The target is a HEAT repeat domain-containing protein from Candidatus Thorarchaeota.

Target sequence: MPSPEWNRFLENYFGDPYMMWHDGIDEKSVTFLKGKEREKAEDMLIDLLEEGSRYGAIGLRELRSDKAVPILEVLLNDSPGTLAIEIAVALSLIKNSLEYVPKIITALKESRFWFVRIDAARALRRFPSEKVLTSLFETVAKDPDYLVRNHASESILFLHGLQPNISMHKEIFRLMIIEFNPKDKSSIKDALRQYRRCADMIRELVERDGQLRKGPIIEDIWHWKD

Starting nanobody sequence: QVQLVESGGGLVQSGDSLRLSCTASGRLSDFIYLGWYRQAPGKRRELVADIVLGISINYADSVKGRFTISRDNTKDTVYLQMNSLKPEDTAVYYCNAVSILSGREYWGKGTQVTVSS

The two are predicted to dock like this:
Amino acid sequence: MPSPEWNRFLENYFGDPYMMWHDGIDEKSVTFLKGKEREKAEDMLIDLLEEGSRYGAIGLRELRSDKAVPILEVLLNDSPGTLAIEIAVALSLIKNSLEYVPKIITALKESRFWFVRIDAARALRRFPSEKVLTSLFETVAKDPDYLVRNHASESILFLHGLQPNISMHKEIFRLMIIEFNPKDKSSIKDALRQYRRCADMIRELVERDGQLRKGPIIEDIWHWKD
Amino acid sequence: QVQLVESGGGLVQSGDSLRLSCTASGRLSDFIYLGWYRQAPGKRRELVADIVLGISINYADSVKGRFTISRDNTKDTVYLQMNSLKPEDTAVYYCNAVSILSGREYWGKGTQVTVSS
Repeated sequence: MPSPEWNRFLENYFGDPYMMWHDGIDEKSVTFLKGKEREKAEDMLIDLLEEGSRYGAIGLRELRSDKAVPILEVLLNDSPGTLAIEIAVALSLIKNSLEYVPKIITALKESRFWFVRIDAARALRRFPSEKVLTSLFETVAKDPDYLVRNHASESILFLHGLQPNISMHKEIFRLMIIEFNPKDKSSIKDALRQYRRCADMIRELVERDGQLRKGPIIEDIWHWKD
Repeated sequence: QVQLVESGGGLVQSGDSLRLSCTASGRLSDFIYLGWYRQAPGKRRELVADIVLGISINYADSVKGRFTISRDNTKDTVYLQMNSLKPEDTAVYYCNAVSILSGREYWGKGTQVTVSS
């Protein structure tokens, strides 16, 4: 008889793709598996990764699967968008290495899909470094999408041990949500000026009230305080 | 392995309506993103309308109020209803989708829409 933990793993990693994306999954469900069930899950997640699923990379990350490292490295350069981000994060955590962080920064700067840029911005909160902070501040100052600017700002707060909720800072938030008319150069210029001021105010906030968390890699992104 | 096939293009007069269809070879619910793009001769491909599943529907300013994007999951088809067509809408129209699981991007081969004066 399969364990309750096995059934929970299946529901979270092999469920309906829309519901998994929309509601999220319990990523840690795989970590409660023991013995032969855990070994079988690792093999199933490798197969899932080879089928192109980001959830394969997430599960192998949570298992810290050394076995998966060769296939993760092969797939990294041929994988699109969010899958590349998840593979880069998995490799970073499994190998304790920063060499994959540039792939995440590239996705943040270059993806035409705002939902991929959000994934990149959230992933970067694991990596307290000057290069990562520079990319996040640039995103706050320049990204045309409010949700991307918002998630970048919250990753900056998280990296400084502050609650990752930018809306609590009303003056900063007011600048962040300013809209622009994409057909009006003056409107765009004004908005970019305000977003740059928003980024400056966030820098002042974290310098005054925060302290950069210690690296090189933060494993628990759900708790902003040590 | 996923194919997107557009149909419904053609030659119409200014002021006419057309409905474009894009049928996926798989389940439409497997995509986080569905979009319509167009490319006029000598111009770059531009966004017309898109859906991010469960979140948003967006339109280019040039088509707001005239075009409507919609989907029918039972037929695995996304539509672009184009009303009050103008010569400026003349282009090849492309369907675009992004997979939830892989983030892989798929494009159709396009369908021509020509709007005469």

All structures and outcomes described here are model predictions, and none comes from an experiment.

The first mutant, N96Y in CDR3 (numbered sequentially along the chain), is computed to be strongly unfavorable against the starting design, our initial reference. The binder's Asn96 hydrogen-bonds to target Arg112, whereas the tyrosine version cannot be placed on the target with confidence. The ring may be too large for a site that suits a short polar group. Asn96 stays.

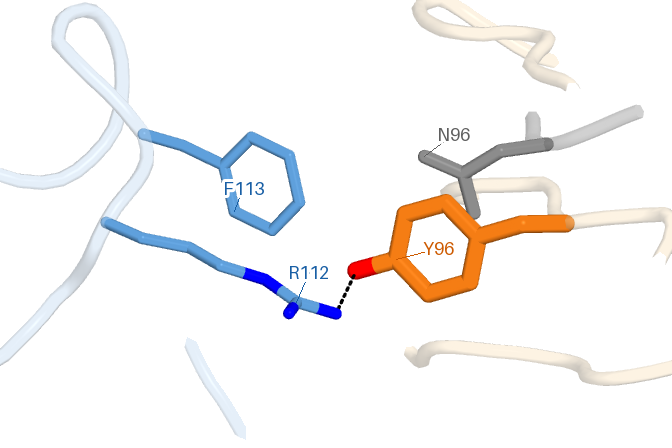
N96Y beside target Arg112 and Phe113, with the old side chain in gray, the new one in orange and target residues in blue. Dashes in these pictures mark polar contacts in a single prediction; only those that persist from model to model count as bonds in the text.

Together, D30L in CDR1 and S56R in CDR2 are computed to be favorable. Asp30 only grazes target Pro17, while Leu30 rests against it. Ser56 hardly reaches target Trp114, while Arg56 lies against the target's Trp114 and Leu147 and forms a salt bridge with its Asp145. Arginine can serve such a mixed surface because it has both a nonpolar stem and a charged tip. Either replacement could account for the gain, and both enter the reference.

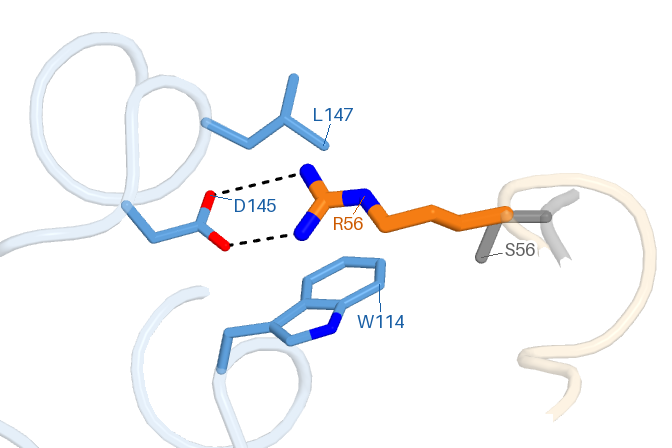
S56R with target Trp114, Asp145 and Leu147.

For S102Y in CDR3, the computed effect is highly unfavorable. Ser102 touches target Gly52, and tyrosine extends that contact to the neighboring Glu51 and Ser53. Elsewhere, binder Asp61 gains contact with target Lys183, but binder Leu53 leaves target Tyr18. Accommodating the ring may shift the binder, so that a broader local contact costs packing at a distance. The reference keeps serine.

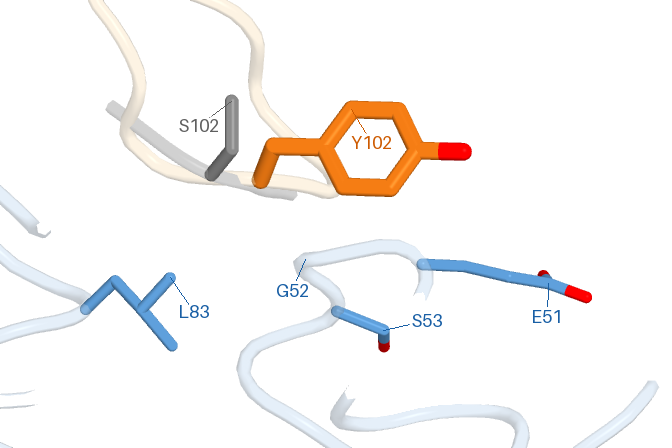
S102Y with target Glu51, Gly52, Ser53 and Leu83.

The CDR3 replacement G103T is computed to be favorable. Gly103 merely brushes target Pro80. Threonine hydrogen-bonds to the backbone of target Thr82 and fits against the target's Thr82, Phe115 and Val116, apparently using both its hydroxyl and its methyl group. Its neighbors adjust too: binder Ile100 gains a backbone hydrogen bond to target Arg54, and binder Ser102 trades target Gly52 for packing and a main-chain hydrogen bond with target Leu83. This mutant becomes the reference.

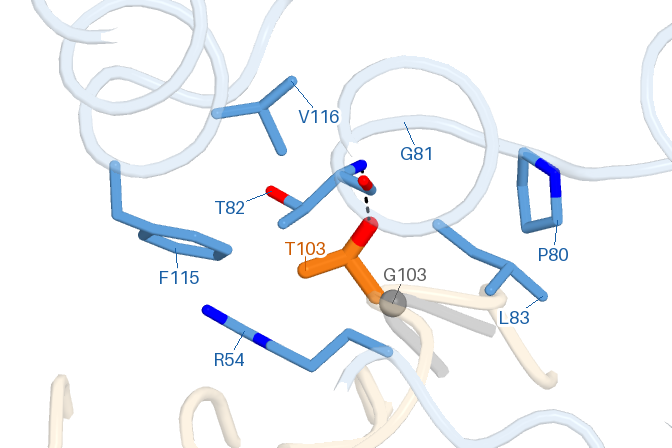
G103T among target Arg54, Pro80, Thr82, Leu83, Phe115 and Val116.

In CDR1, L30I is computed to be essentially neutral. Leu30 lies against target Pro17, while isoleucine makes no lasting contact with the target. That contact therefore seems to contribute little, a reminder that a residue can touch the target without being important. Leu30 is retained.

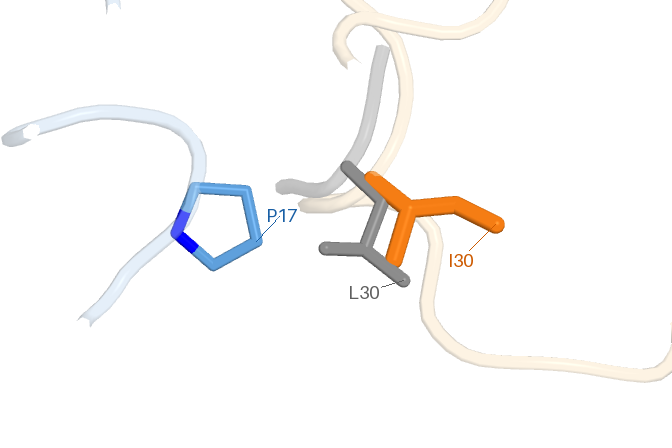
L30I next to target Pro17.

A mutant combining S29W in CDR1 with S102G in CDR3 is computed to be unfavorable. Ser29 scarcely meets target Tyr18, whereas Trp29 settles on target Pro17. Gly102 preserves the main-chain hydrogen bond with target Leu83 but lacks serine's packing there, and binder Arg104 loses its hydrogen bond to the backbone of target Asp78. Glycine may loosen the loop, although the tryptophan could also be responsible. Neither replacement is kept.

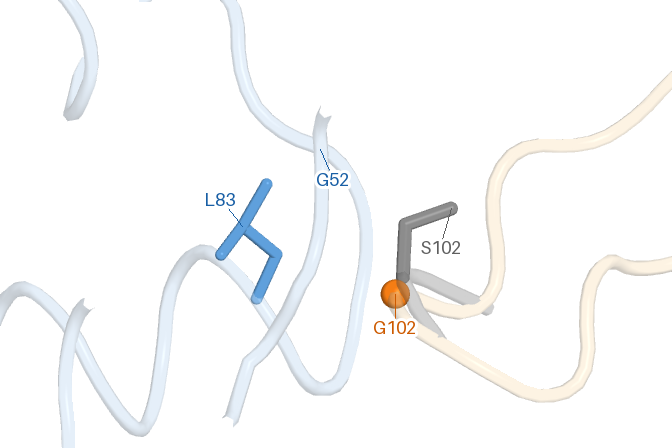
S102G with target Gly52 and Leu83.

Pairing L101Y with T103V, both in CDR3, gives a strongly unfavorable computed result. In the reference, Leu101 nestles against target Pro17, Ser53 and Tyr55, and its backbone hydrogen-bonds to that of target Arg54. Tyrosine adds bulk there, while valine removes the hydroxyl with which Thr103 can bond to target Thr82. The mutant has no reliable modelled pose, and the two effects cannot be separated. The reference is unchanged.

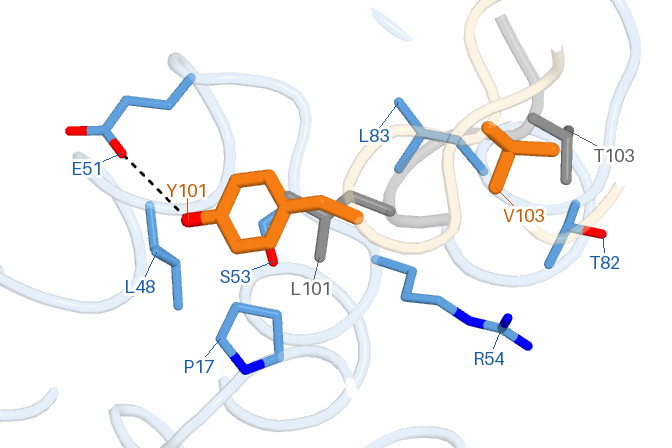
L101Y and T103V with target residues including Pro17, Ser53, Arg54, Thr82 and Leu83.

The computed effect of L53I, in CDR2, is favorable. Both side chains lean on target Tyr18, but Ile53 also hydrogen-bonds to it through the binder's backbone. Isoleucine branches closer to the main chain than leucine does, which may hold the loop in a shape suited to that bond. Ile53 is carried forward.

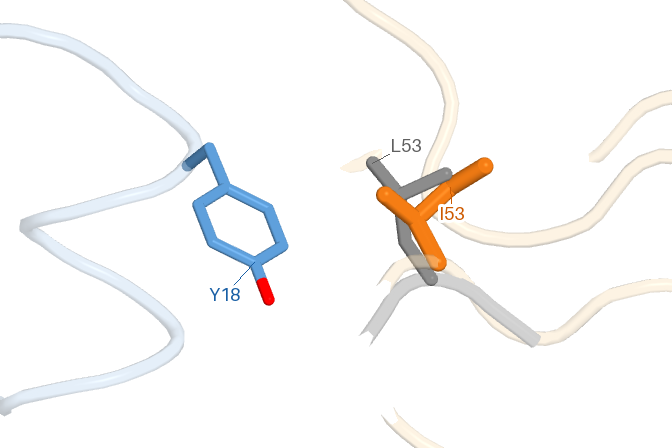
L53I beside target Tyr18.

E105N, in CDR3, is computed to be very unfavorable. Glu105 forms a salt bridge with target Arg112 and sits against target Phe113. Neutral asparagine keeps the contact with the ring but loses the salt bridge, and the bond from binder Arg104 to target Asp78 also disappears. Glutamate's charge, perhaps along with its reach, appears to matter, and it remains in the reference.

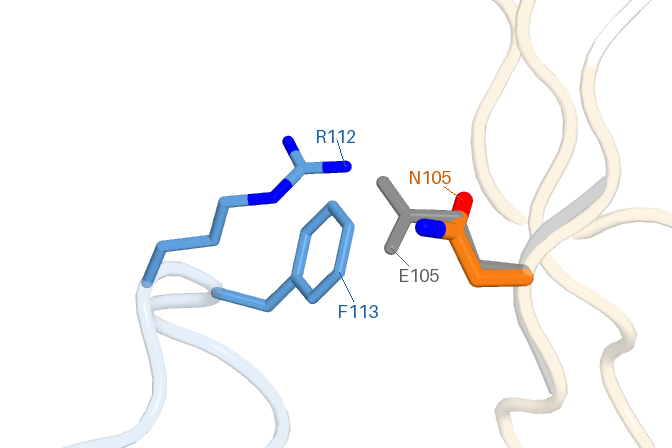
E105N with target Arg112 and Phe113.

With G54S in CDR2 and V98I in CDR3, the mutant is computed to be unfavorable by a wide margin. Gly54 skims target Tyr18, and serine finds no steady partner. Ile98, like valine, contacts target Phe113 and Phe115.

Farther away, binder Arg27 gains a salt bridge with target Asp16, and binder Ile53 reaches target Trp21 but loses its hydrogen bond to target Tyr18. The binder's Tyr33 and Ile55 also part from target Phe113 and Trp114, respectively. These losses seem to outweigh the gains, though either replacement could cause them. Both are dropped.

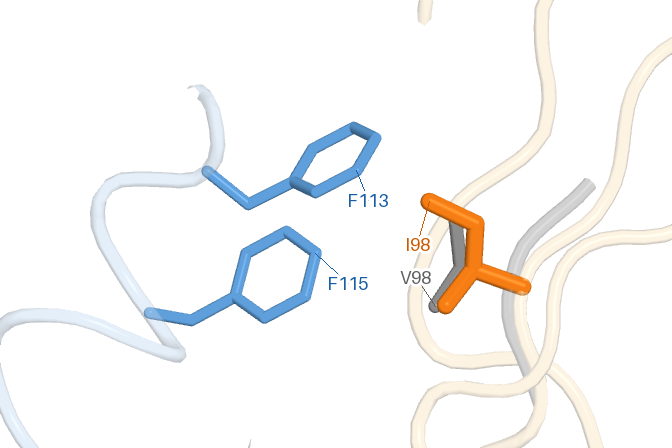
V98I with target Phe113 and Phe115.

Shortening a CDR2 side chain with I53A is computed to be unfavorable. Alanine touches target Trp21 but gives up both the packing and the hydrogen bond that Ile53 makes with target Tyr18. Binder Ile55 also loses target Trp114, and binder Ile100 loses target Pro17. The larger side chain probably helps seat the surrounding interface, and the reference keeps it.

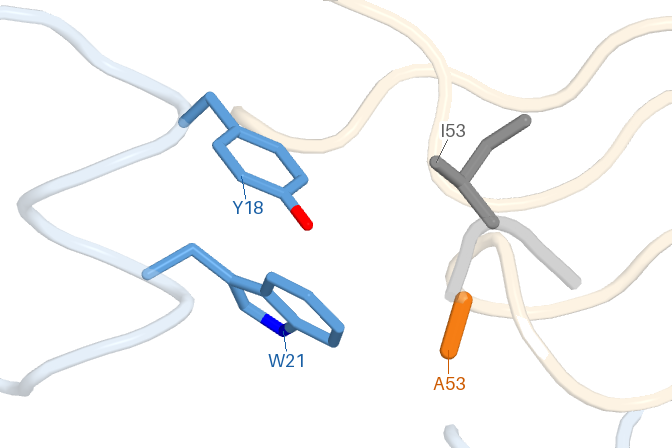
I53A with target Tyr18 and Trp21.

The CDR3 mutant V98Y is computed to be highly unfavorable. Tyrosine maintains valine's contacts with target Phe113 and Phe115 and adds a hydrogen bond to the backbone of target Thr82. However, the backbones of binder Ile53, Ile100 and Ser102 lose their bonds to target Tyr18, Arg54 and Leu83, respectively. New packing of binder Ser102 on target Gly52 and binder Thr103 on target Leu83 suggests that the ring displaces the loop. Val98 stays.

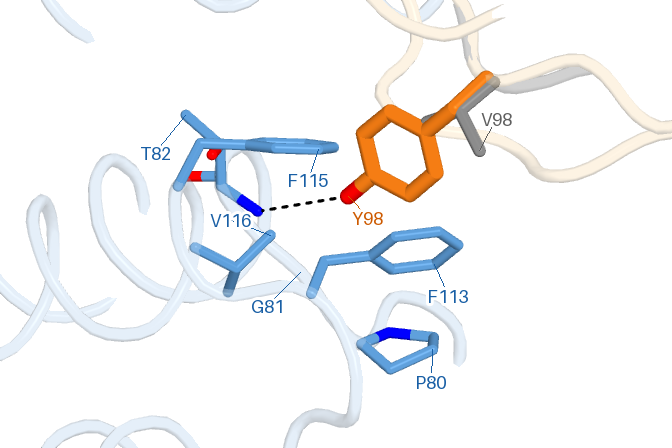
V98Y with target residues including Thr82, Phe113 and Phe115.

For I100E in CDR3, the computed outcome is strongly unfavorable. Ile100 sits among the rings of target Pro17, Tyr18 and Trp21, with its backbone bonded to target Arg54. The glutamate mutant yields no trustworthy arrangement of the complex, plausibly because burying a charge among these rings is costly. The reference retains isoleucine.

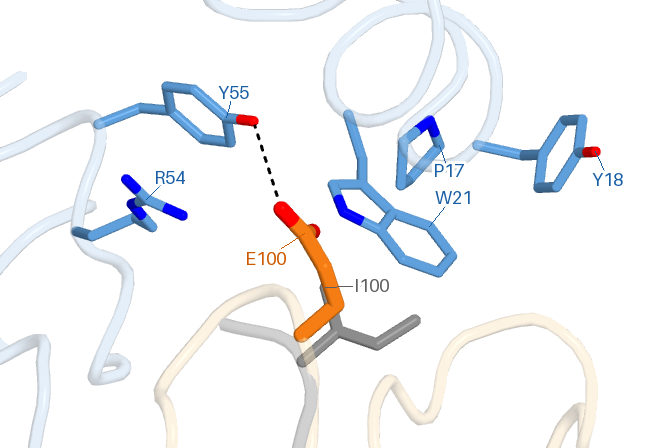
I100E among target Pro17, Tyr18, Trp21, Arg54 and Tyr55.

T103I, also in CDR3, is computed to be very unfavorable. Thr103 bonds to the backbone of target Thr82 while fitting against target Phe115 and Val116, and with isoleucine the binder's placement becomes uncertain. Isoleucine is larger and has no hydroxyl, so crowding, a lost hydrogen bond or both may be at work. Threonine stays.

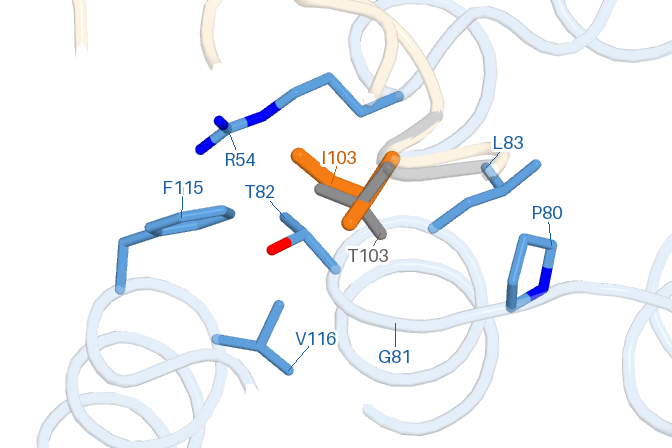
T103I among target Arg54, Pro80, Thr82, Leu83, Phe115 and Val116.

The best design overall carries D30L, L53I, S56R and G103T. It is computed to be far more favorable than the start, and its interface is predicted with confidence.

Final nanobody sequence: QVQLVESGGGLVQSGDSLRLSCTASGRLSLFIYLGWYRQAPGKRRELVADIVIGIRINYADSVKGRFTISRDNTKDTVYLQMNSLKPEDTAVYYCNAVSILSTREYWGKGTQVTVSS

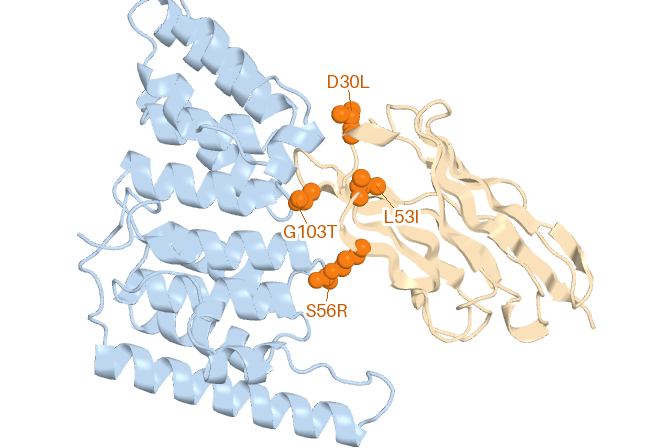
The whole final complex, with the target in pale blue, the binder in pale orange and the side chains from D30L, L53I, S56R and G103T as orange spheres.

The predictions favor a binder that covers this target's rings with medium-sized nonpolar side chains. Binder Ile53, Ile100 and Leu101 cover the patch around target Pro17, Tyr18 and Trp21, while binder Val98 meets target Phe113 and Phe115. The binder's Ile32, Tyr33, Val52 and Ile55 extend this packing, though their importance is untested.

Polar groups are favored where they have a definite partner. Target Arg112 is met by the binder's acidic Glu105, compact Asn96 and framework Tyr37. Binder position 103 favors threonine, small and able to bond to the backbone of target Thr82, with a small serine beside it at 102. Binder Arg56 pairs with target Asp145, although its benefit is seen only together with Leu30, and position 30 accepts isoleucine about equally well.

The predictions disfavor bulky tyrosine at binder positions 96, 98 and 102, a negative charge at 100, loss of the charge at 105, alanine at 53 and isoleucine at 103. A new contact is best judged against the whole interface, since several mutants that gain one also lose packing or backbone hydrogen bonds elsewhere and are computed to be unfavorable.